Reading a minibinder interface on an Arcicella PAS domain protein

The target is a PAS domain S-box-containing protein from Arcicella, and the sequence used here may be just one domain of it.

Target sequence: MFCLSSNTHCDSFRDFHSATPLLAAYEFMEISRKDALEFELFESFAHDKQWAFDLNKVKRFLQDRKNSIVITCKNQKIEWVNKGFSRMTGYESGEALGQFPRFLQGKETSSEAKIKIRNKLNLQEKYSGKIINYRKNGEKYLCKVDILPVFDKQNSLVNFIAFEHEVEK

Starting design, an 80-residue minibinder: SLTPQEEYEDQALALFQRLAALFRDNPGIPLSLSRRRGRIAMEIQAAINKPEFDAAEHEELAKQLQQLVKDVEEEVARSQ

Predicted complex (target, then binder):
């Protein structure tokens, strides 16, 4: 995002962008409205669960539309995914909801990585790593995954949140 | 101009923002109403992400959301 504080530090900037900035701002605002609904739906979900978690961390992560969020219950069934999940995996959210994340795994997914993830989550600990997953069309990709336990305001585990993005091998 | 799905999405955004304000300003609202909001939010997210627009599904979810707003507003009024 270029400088938008339009008063003192943007006066000459605004003069330079008289025609083009209006079109670009409109397109940016439309994207932001759709992102606003997605974040509002996420925020409603998190508030319902009384999350003791920094939701601004999620908001900042979601600024990159390629980024994927996967939220599971404490038994690791998927309860929520963003549009970035669908862009990355090719699966619609309805195909993912209620599934275990292992449905994305396949032949080259490391068994050692799967065991480490299970152990970390059973201990309610963070996991960070790269795992091979498979899109709906069968294409493998390397996924950087950061999974954090989420506790509620009574300090009970309620969810796991996975911050994910595709990386080059 | 807005497509029918975009009209439902704009309505949903406004109603969720209204709910957020009501819950923020009234901490005594029963948790059961907050849980209804979370469930409806999950269903709307799933409906929006389907490859084809299902008007009947979106209309039903919109009705559920509108009813929740009404129920929360009544709860707030009852508590005042």
């Amino acid at each position: 995002m270029f400088c938008l504080s339009s008063n003192t530090h943007c006066d000459s900037f605004r003069d330079f962008h008289s025609a083009t900035p209006l079109l670009a701002a409109y397109e940016f605002m439309e994207i932001s409205r759709k992102d606003a609904l997605e974040f509002e739906l996420f925020e409603s979900f998190a508030h319902d669960k009384q999350w003791a978690f920094d939701l601004n961390k999620v908001k900042r992560f979601l600024q990159d539309r390629k980024n994927s969020i996967v939220i599971t219950c404490k038994n690791q069934k998927i309860e929520w995914v963003n549009k970035g999940f669908s862009r990355m995996t090719g699966y619609e959210s309805g195909e993912a909801l209620g599934q275990f994340p292992r449905f994305l795994q396949g032949k080259e997914t490391s068994s050692e990585a799967k065991i480490k993830i299970r152990n970390k989550l059973n201990l309610q600990e963070k996991y960070s790593g790269k795992i091979i997953n498979y899109r709906k069309n069968g294409e493998k990709y390397l996924c950087k995954v950061d999974i954090l336990p989420v506790f509620d305001k009574q300090n009970s585990l309620v969810n796991f949140i996975a911050f994910e993005h595709e990386v080059e091998k | 101009s807005l497509t029918p799905q975009e009209e439902y999405e704009d309505q949903a955004l406004a109603l969720f923002q209204r709910l957020a304000a009501l819950f923020r300003d009234n901490p005594g609202i029963p948790l059961s109403l907050s849980r209804r909001r979370g469930r409806i939010a999950m269903e709307i997210q799933a409906a929006i992400n389907k490859p084809e627009f299902d008007a009947a599904e979106h209309e039903e979810l919109a009705k559920q959301l509108q009813q929740l707003v009404k129920d929360v507003e009544e709860e707030v009024a009852r508590s005042q």

The target's site runs along a helical stretch from E30 to D48, where L37, L41 and F45 lie among charged and polar residues. Beside it are the strand residues E79, W80 and V81, along with K83, S93 and L97. The binder meets this surface with its first two helices.

All structures here are models, and every verdict on binding is a prediction drawn from the modeled interface, not a measurement. Each design is compared with its parent, the best design so far. Mutations always refer to the binder.

What happens with A41W+N49F, in helix 2, where A41 lies against the target's L41 and N49 against its K83? Predicted affinity decreases sharply, and the model cannot place the binder with confidence. Aromatic rings may be too bulky for these spaces, though either mutation could be responsible.

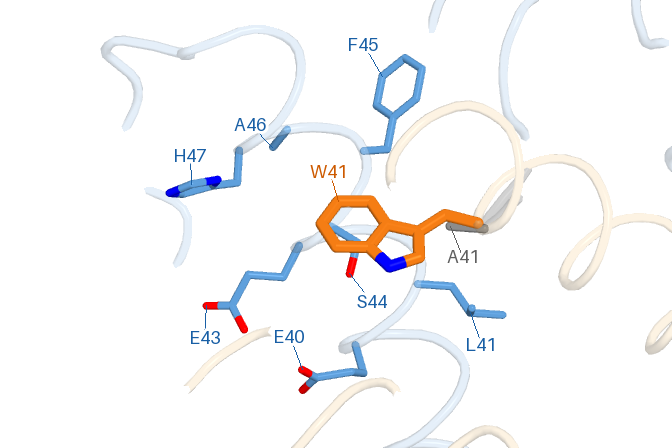
A41W, overlaid on the parent's pose, near target L41, S44 and F45, with the old side chain gray, the new one orange and target residues blue. Throughout, dashed lines are the polar contacts of just the one model drawn; the text counts only contacts that most of the models share.

How does R35T+R37A+A46L fare? In helix 2, R35 has no consistent partner, R37 rests on the target's S44, and A46 grazes its S93 and L97. There is a large decrease in predicted affinity, with no reliable pose. Losing the reach of R37 is a plausible cause, as is removing positive charge near an acidic target helix.

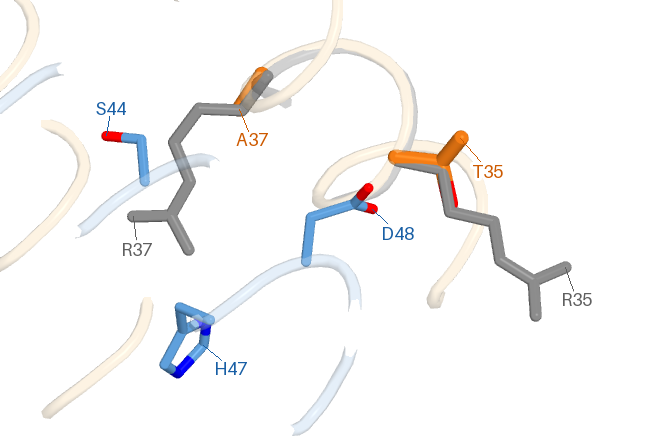
R37A and R35T, overlaid on the parent's pose, beside target S44, H47 and D48.

What does E9R do in helix 1, where the glutamate lies against the target's L37? This mutation alone decreases predicted affinity greatly and leaves the binding pose uncertain. The target's R33 and K34 are close by, so the reversed charge is probably repelled.

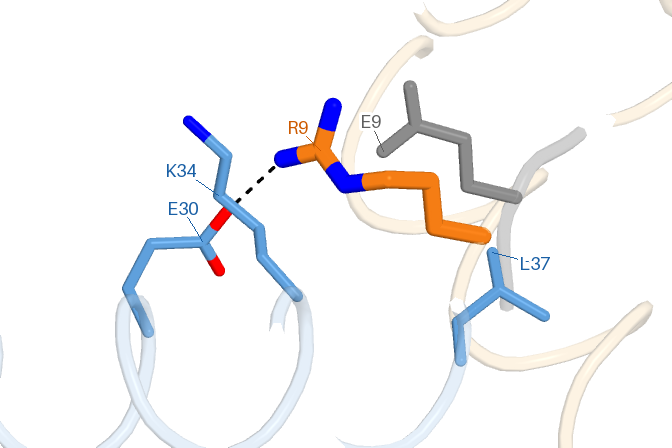
E9R with target E30, K34 and L37.

What follows from D10Y+A41E, when D10 in helix 1 forms a salt bridge with the target's R33 and A41 touches its L41? Predicted affinity decreases steeply, and no dependable complex emerges. Tyrosine cannot keep the salt bridge, and glutamate would bring a charge up to a hydrophobic leucine. Either could be costly.

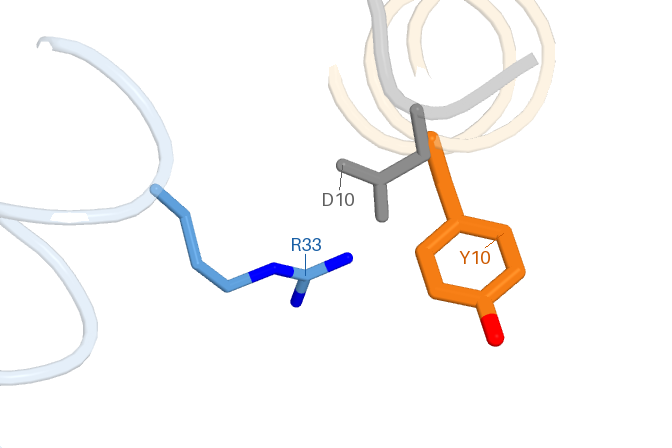
D10Y, overlaid on the parent's pose, next to target R33.

How does the interface respond to L13Y+Q45L? L13 in helix 1 nestles among the target's A36, L37 and E40. Q45 in helix 2 touches target L41 and W80 and hydrogen bonds to E38 and the V81 backbone. The result is a large decrease in predicted affinity, without a trustworthy pose. Tyrosine may overfill the space at 13, while leucine at 45 has no side-chain group for hydrogen bonding.

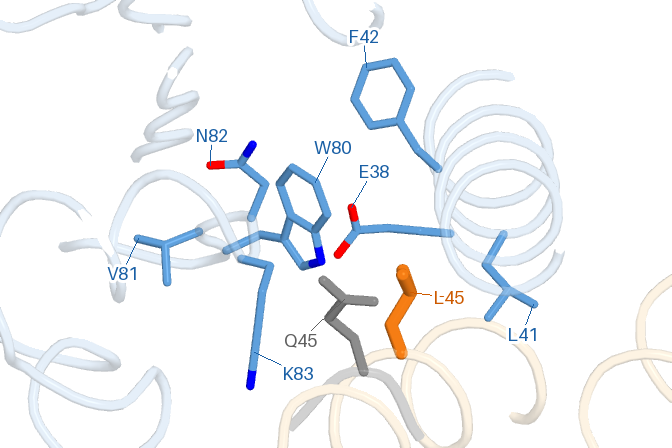
Q45L among target E38, L41, W80 and V81.

What about G38K+A41E in helix 2, where G38 just brushes the target's D48 and A41 sits against its L41? Predicted affinity decreases heavily, and the binder's position is unresolved. Both designs containing A41E behave this way, which suggests that charge is unwelcome there, although lysine could also crowd the space left by glycine.

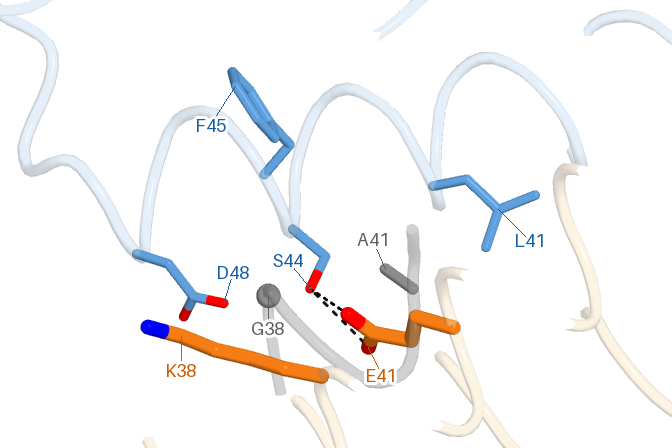
A41E and G38K facing target L41, S44, F45 and D48.

What comes of F16L, in helix 1, where the ring lies against the target's L41 and S44? Predicted affinity increases greatly, and this design becomes the parent. L16 touches target E40 and L41. Helix 2 adjusts too: the hydrogen bond to the target's V81 backbone passes from Q45 to N49, and the backbone of I48 gains one to target K83. The smaller, still hydrophobic side chain probably lets both helices seat better.

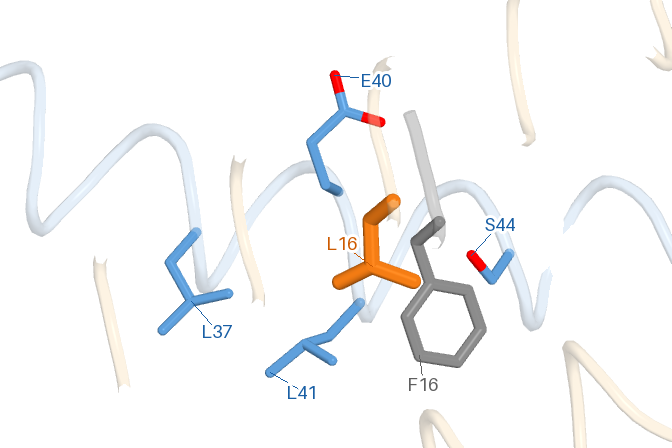
F16L with target L37, E40, L41 and S44.

What is the effect of I48D, in helix 2, where isoleucine touches the target's L37 and its backbone hydrogen bonds to target K83? Predicted affinity decreases. D48 keeps the backbone bond but loses the L37 contact, and Q45 trades target E38 for the V81 backbone. The likely cost is replacing hydrophobic packing with a charge beside a leucine.

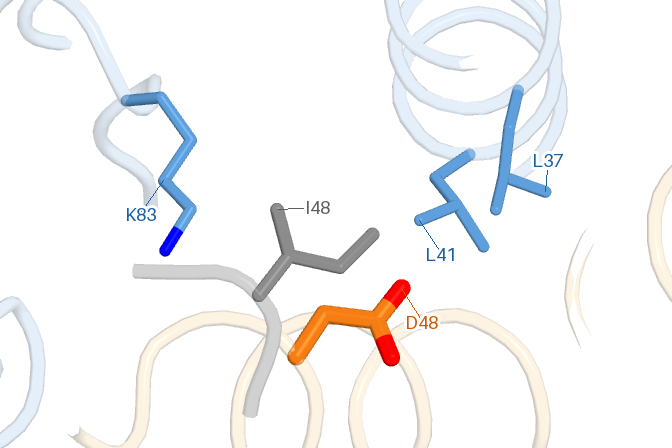
I48D near target L37, L41 and K83.

How does R37Y+P51Y compare? In the parent, R37 forms a salt bridge with the target's E43, hydrogen bonds to its H47 and touches its S44, while P51, in a loop, rests on target E92. A steep decrease in predicted affinity follows, with no convincing pose. Tyrosine cannot supply arginine's charge, and losing the proline may also alter the loop.

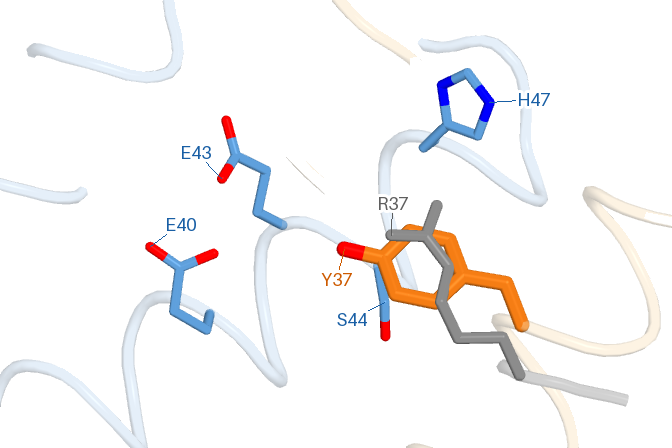
R37Y beside target E40, E43, S44 and H47.

Where does L2M+A46L lead, given that L2, near the N terminus, has no lasting target contact and A46 only skims the target's S93? Predicted affinity increases, and both mutations are carried forward. L46 settles against target S93 and L97, whereas M2 merely brushes R33. Q45 returns from target E38 to the V81 backbone. The added packing at 46 is the likelier explanation, though it is not tested alone. A46L also appeared with R35T+R37A, which points suspicion for that earlier loss toward the arginine mutations.

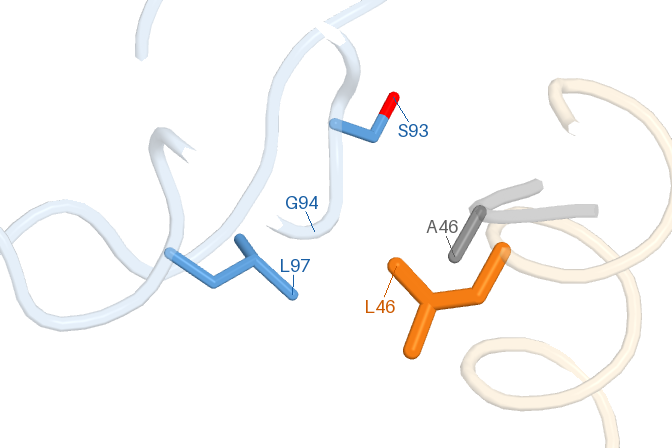
A46L with target S93, G94 and L97.

What does E9I+R35H+L46W bring? E9 now has a salt bridge with the target's K34 and touches its L37, R35 grazes target D48, and L46 lies on S93 and L97. Predicted affinity decreases by a wide margin. I9 touches target R33, K34 and L37, H35 hydrogen bonds to D48, and W46 meets G94 and L97. Yet the salt bridge is gone, and L13 loses target L37. Together with E9R, this suggests that position 9 needs its negative charge, although the tryptophan may also be too large.

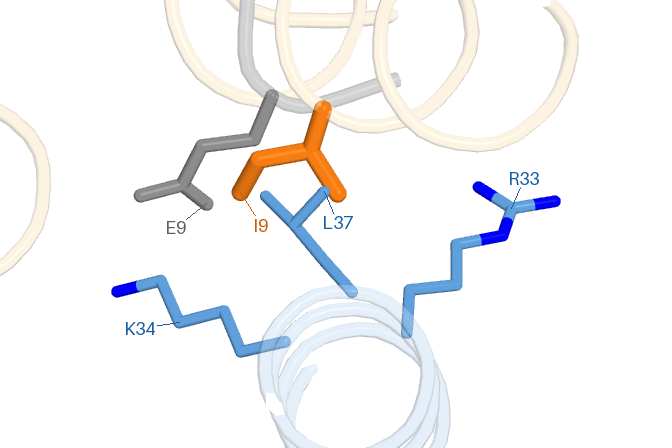
E9I facing target R33, K34 and L37.

What happens in helix 2 with A41F+M42G, when A41 touches the target's L41 and M42 lies across its F45 and W80? The decrease in predicted affinity is large. F41 reaches target L41 and S44, but G42 holds no consistent contact, and the binder's F23 and S34 both lose target H47. Glycine leaves the aromatic patch uncovered and tends to weaken helices, while the new ring may push the binder out of position.

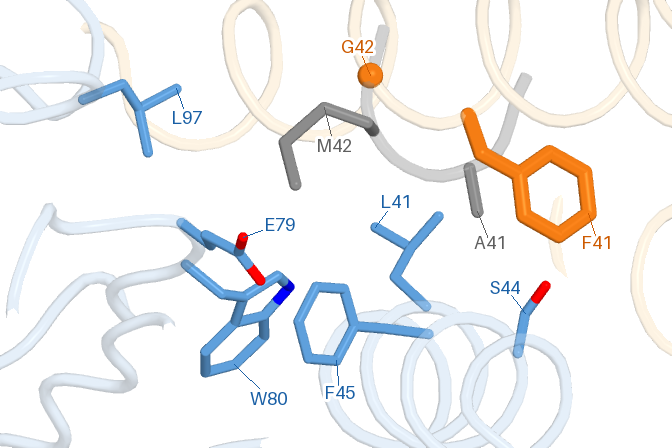
A41F and M42G with target L41, S44, F45 and W80.

How does L16K+I44V turn out? L16 touches the target's E40 and L41, and I44 meets the same L41 from helix 2. Predicted affinity decreases sharply, and the model settles on no clear arrangement. Although lysine could in principle pair with target E40, both mutations probably thin the hydrophobic cover over L41.

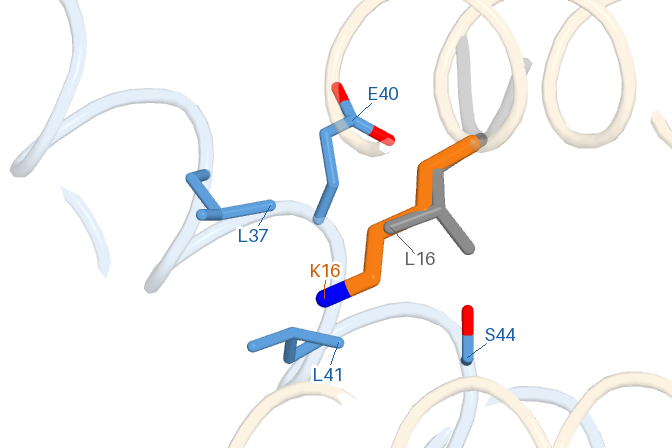
L16K, overlaid on the parent's pose, near target L37, E40, L41 and S44.

What is the result of E6Q+A41I+N49V? E6 in helix 1 sits near the like-charged target E30, A41 touches target L41, and N49 hydrogen bonds to target S93. Predicted affinity shows a large decrease. Q6 hydrogen bonds to E30, but I41 meets S44 instead of L41, and V49 touches S93 without the hydrogen bond. The salt bridges from E9 to target K34 and from R37 to target E43 both disappear. A shift of the binder, perhaps caused by the branched residue at 41, may outweigh any relief at position 6.

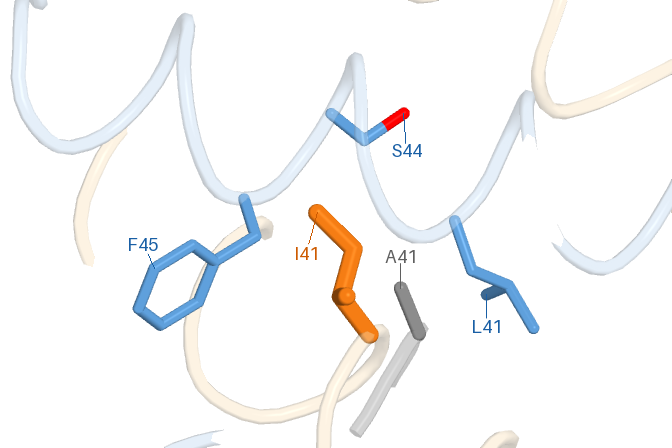
A41I with target L41, S44 and F45.

What does A12F+A20R+Q45Y do? In helix 1, A12 grazes the target's L37, and A20 its E40 and E43. Q45 touches target L41 and W80 and hydrogen bonds to the V81 backbone. Predicted affinity increases, making this the new parent. R20 forms a salt bridge with E40 and lies against E43. Y45 keeps the V81 bond while meeting W80 and L97, and F12 still only grazes L37. I48 now touches target L37 and L41, though A41 loosens from L41 and L46 from S93. The charge pairing and the hydrogen-bonding ring are both plausible contributors, and their shares cannot be separated.

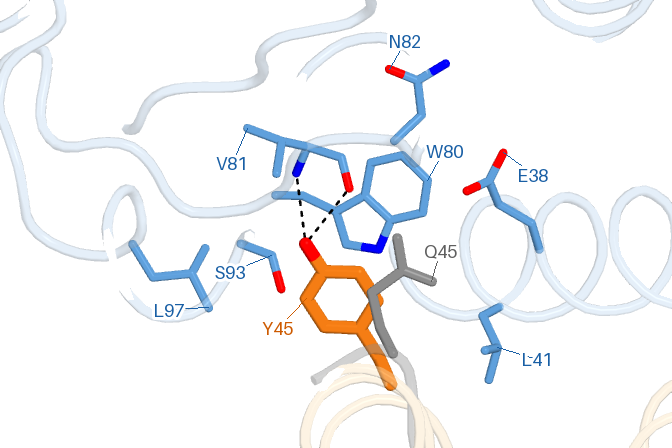
Q45Y among target L41, W80, V81 and L97.

How does A41I+N49Y fare on this parent, where A41 lightly touches the target's L41 and S44, and N49 hydrogen bonds to its K83 and rests on its S93? Predicted affinity decreases. I41 meets S44, and Y49 hydrogen bonds to target E38 while touching N82, K83 and S93. R20 gains a salt bridge with target E43, but R37 loses its own, and F23 leaves target H47. The R37 bridge also broke in the other A41I design, hinting that bulk at 41 displaces this part of helix 2, though position 49 changed both times.

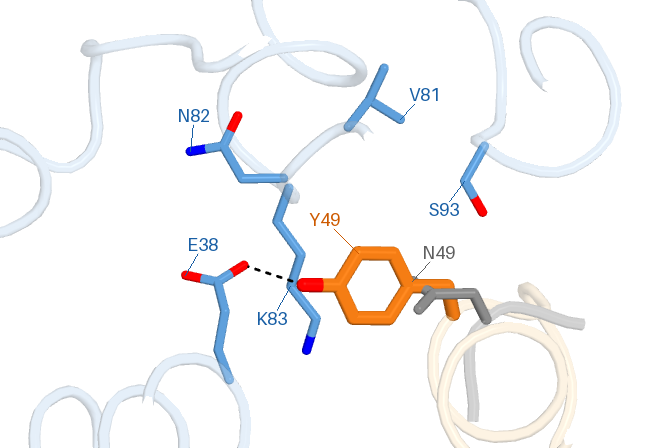
N49Y with target E38, N82, K83 and S93.

What follows from R20H+Y45I, when R20 pairs with the target's E40 and touches its E43, and Y45 touches its W80 and L97 and hydrogen bonds to the V81 backbone? There is a decrease in predicted affinity. H20 keeps both neighbors, but with a hydrogen bond in place of the salt bridge. I45 touches target L41 and W80, giving up L97 and the V81 bond, and I48 loses target L37 and L41. The weaker charge pairing and the shorter, nonpolar side chain could each account for it.

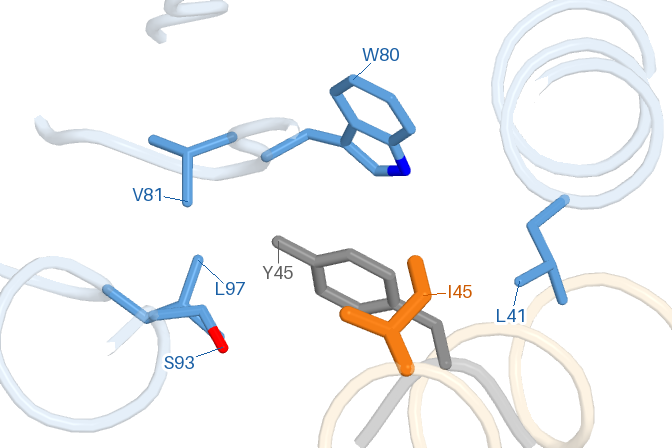
Y45I near target L41, W80, V81 and L97.

The best design overall carries L2M+A12F+F16L+A20R+Q45Y+A46L. Its modeled interface is confident, and its predicted affinity is greatly increased over the start.

Final sequence: SMTPQEEYEDQFLALLQRLRALFRDNPGIPLSLSRRRGRIAMEIYLAINKPEFDAAEHEELAKQLQQLVKDVEEEVARSQ

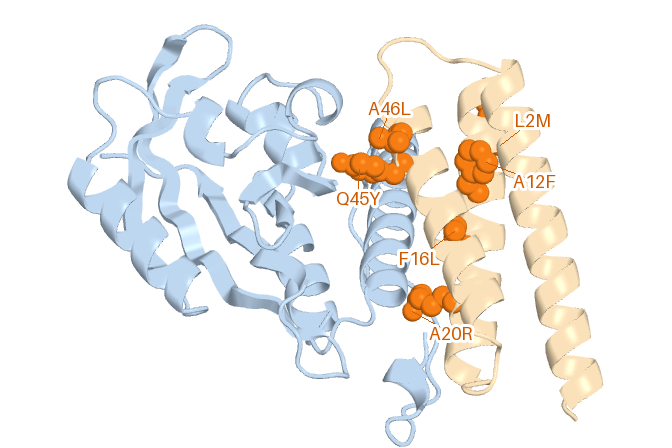
The final complex, with the target pale blue, the binder pale orange and side chains that differ from the start as orange spheres.

The predictions favor a hydrophobic center of moderately sized side chains: binder L13, L16, I44 and I48 over the target's L37 and L41, and M42 against its F45. The clearest evidence, from single mutations, supports leucine over phenylalanine at 16, isoleucine over aspartate at 48, and glutamate over arginine at 9.

Around that center they favor complementary charges, with binder E9 and D10 facing target K34 and R33, and binder R20 and R37 facing target E40 and E43. Toward the strand, the preferred designs have tyrosine at 45 to meet target W80, L97 and the V81 backbone, leucine at 46, and asparagine at 49 near target K83 and S93.

The predictions argue against putting charge into the hydrophobic center, stripping the side chain from 42, or giving up the salt bridges. Position 41 appears best left as alanine, since every design that enlarges it decreases predicted affinity, although each of those carries other mutations too.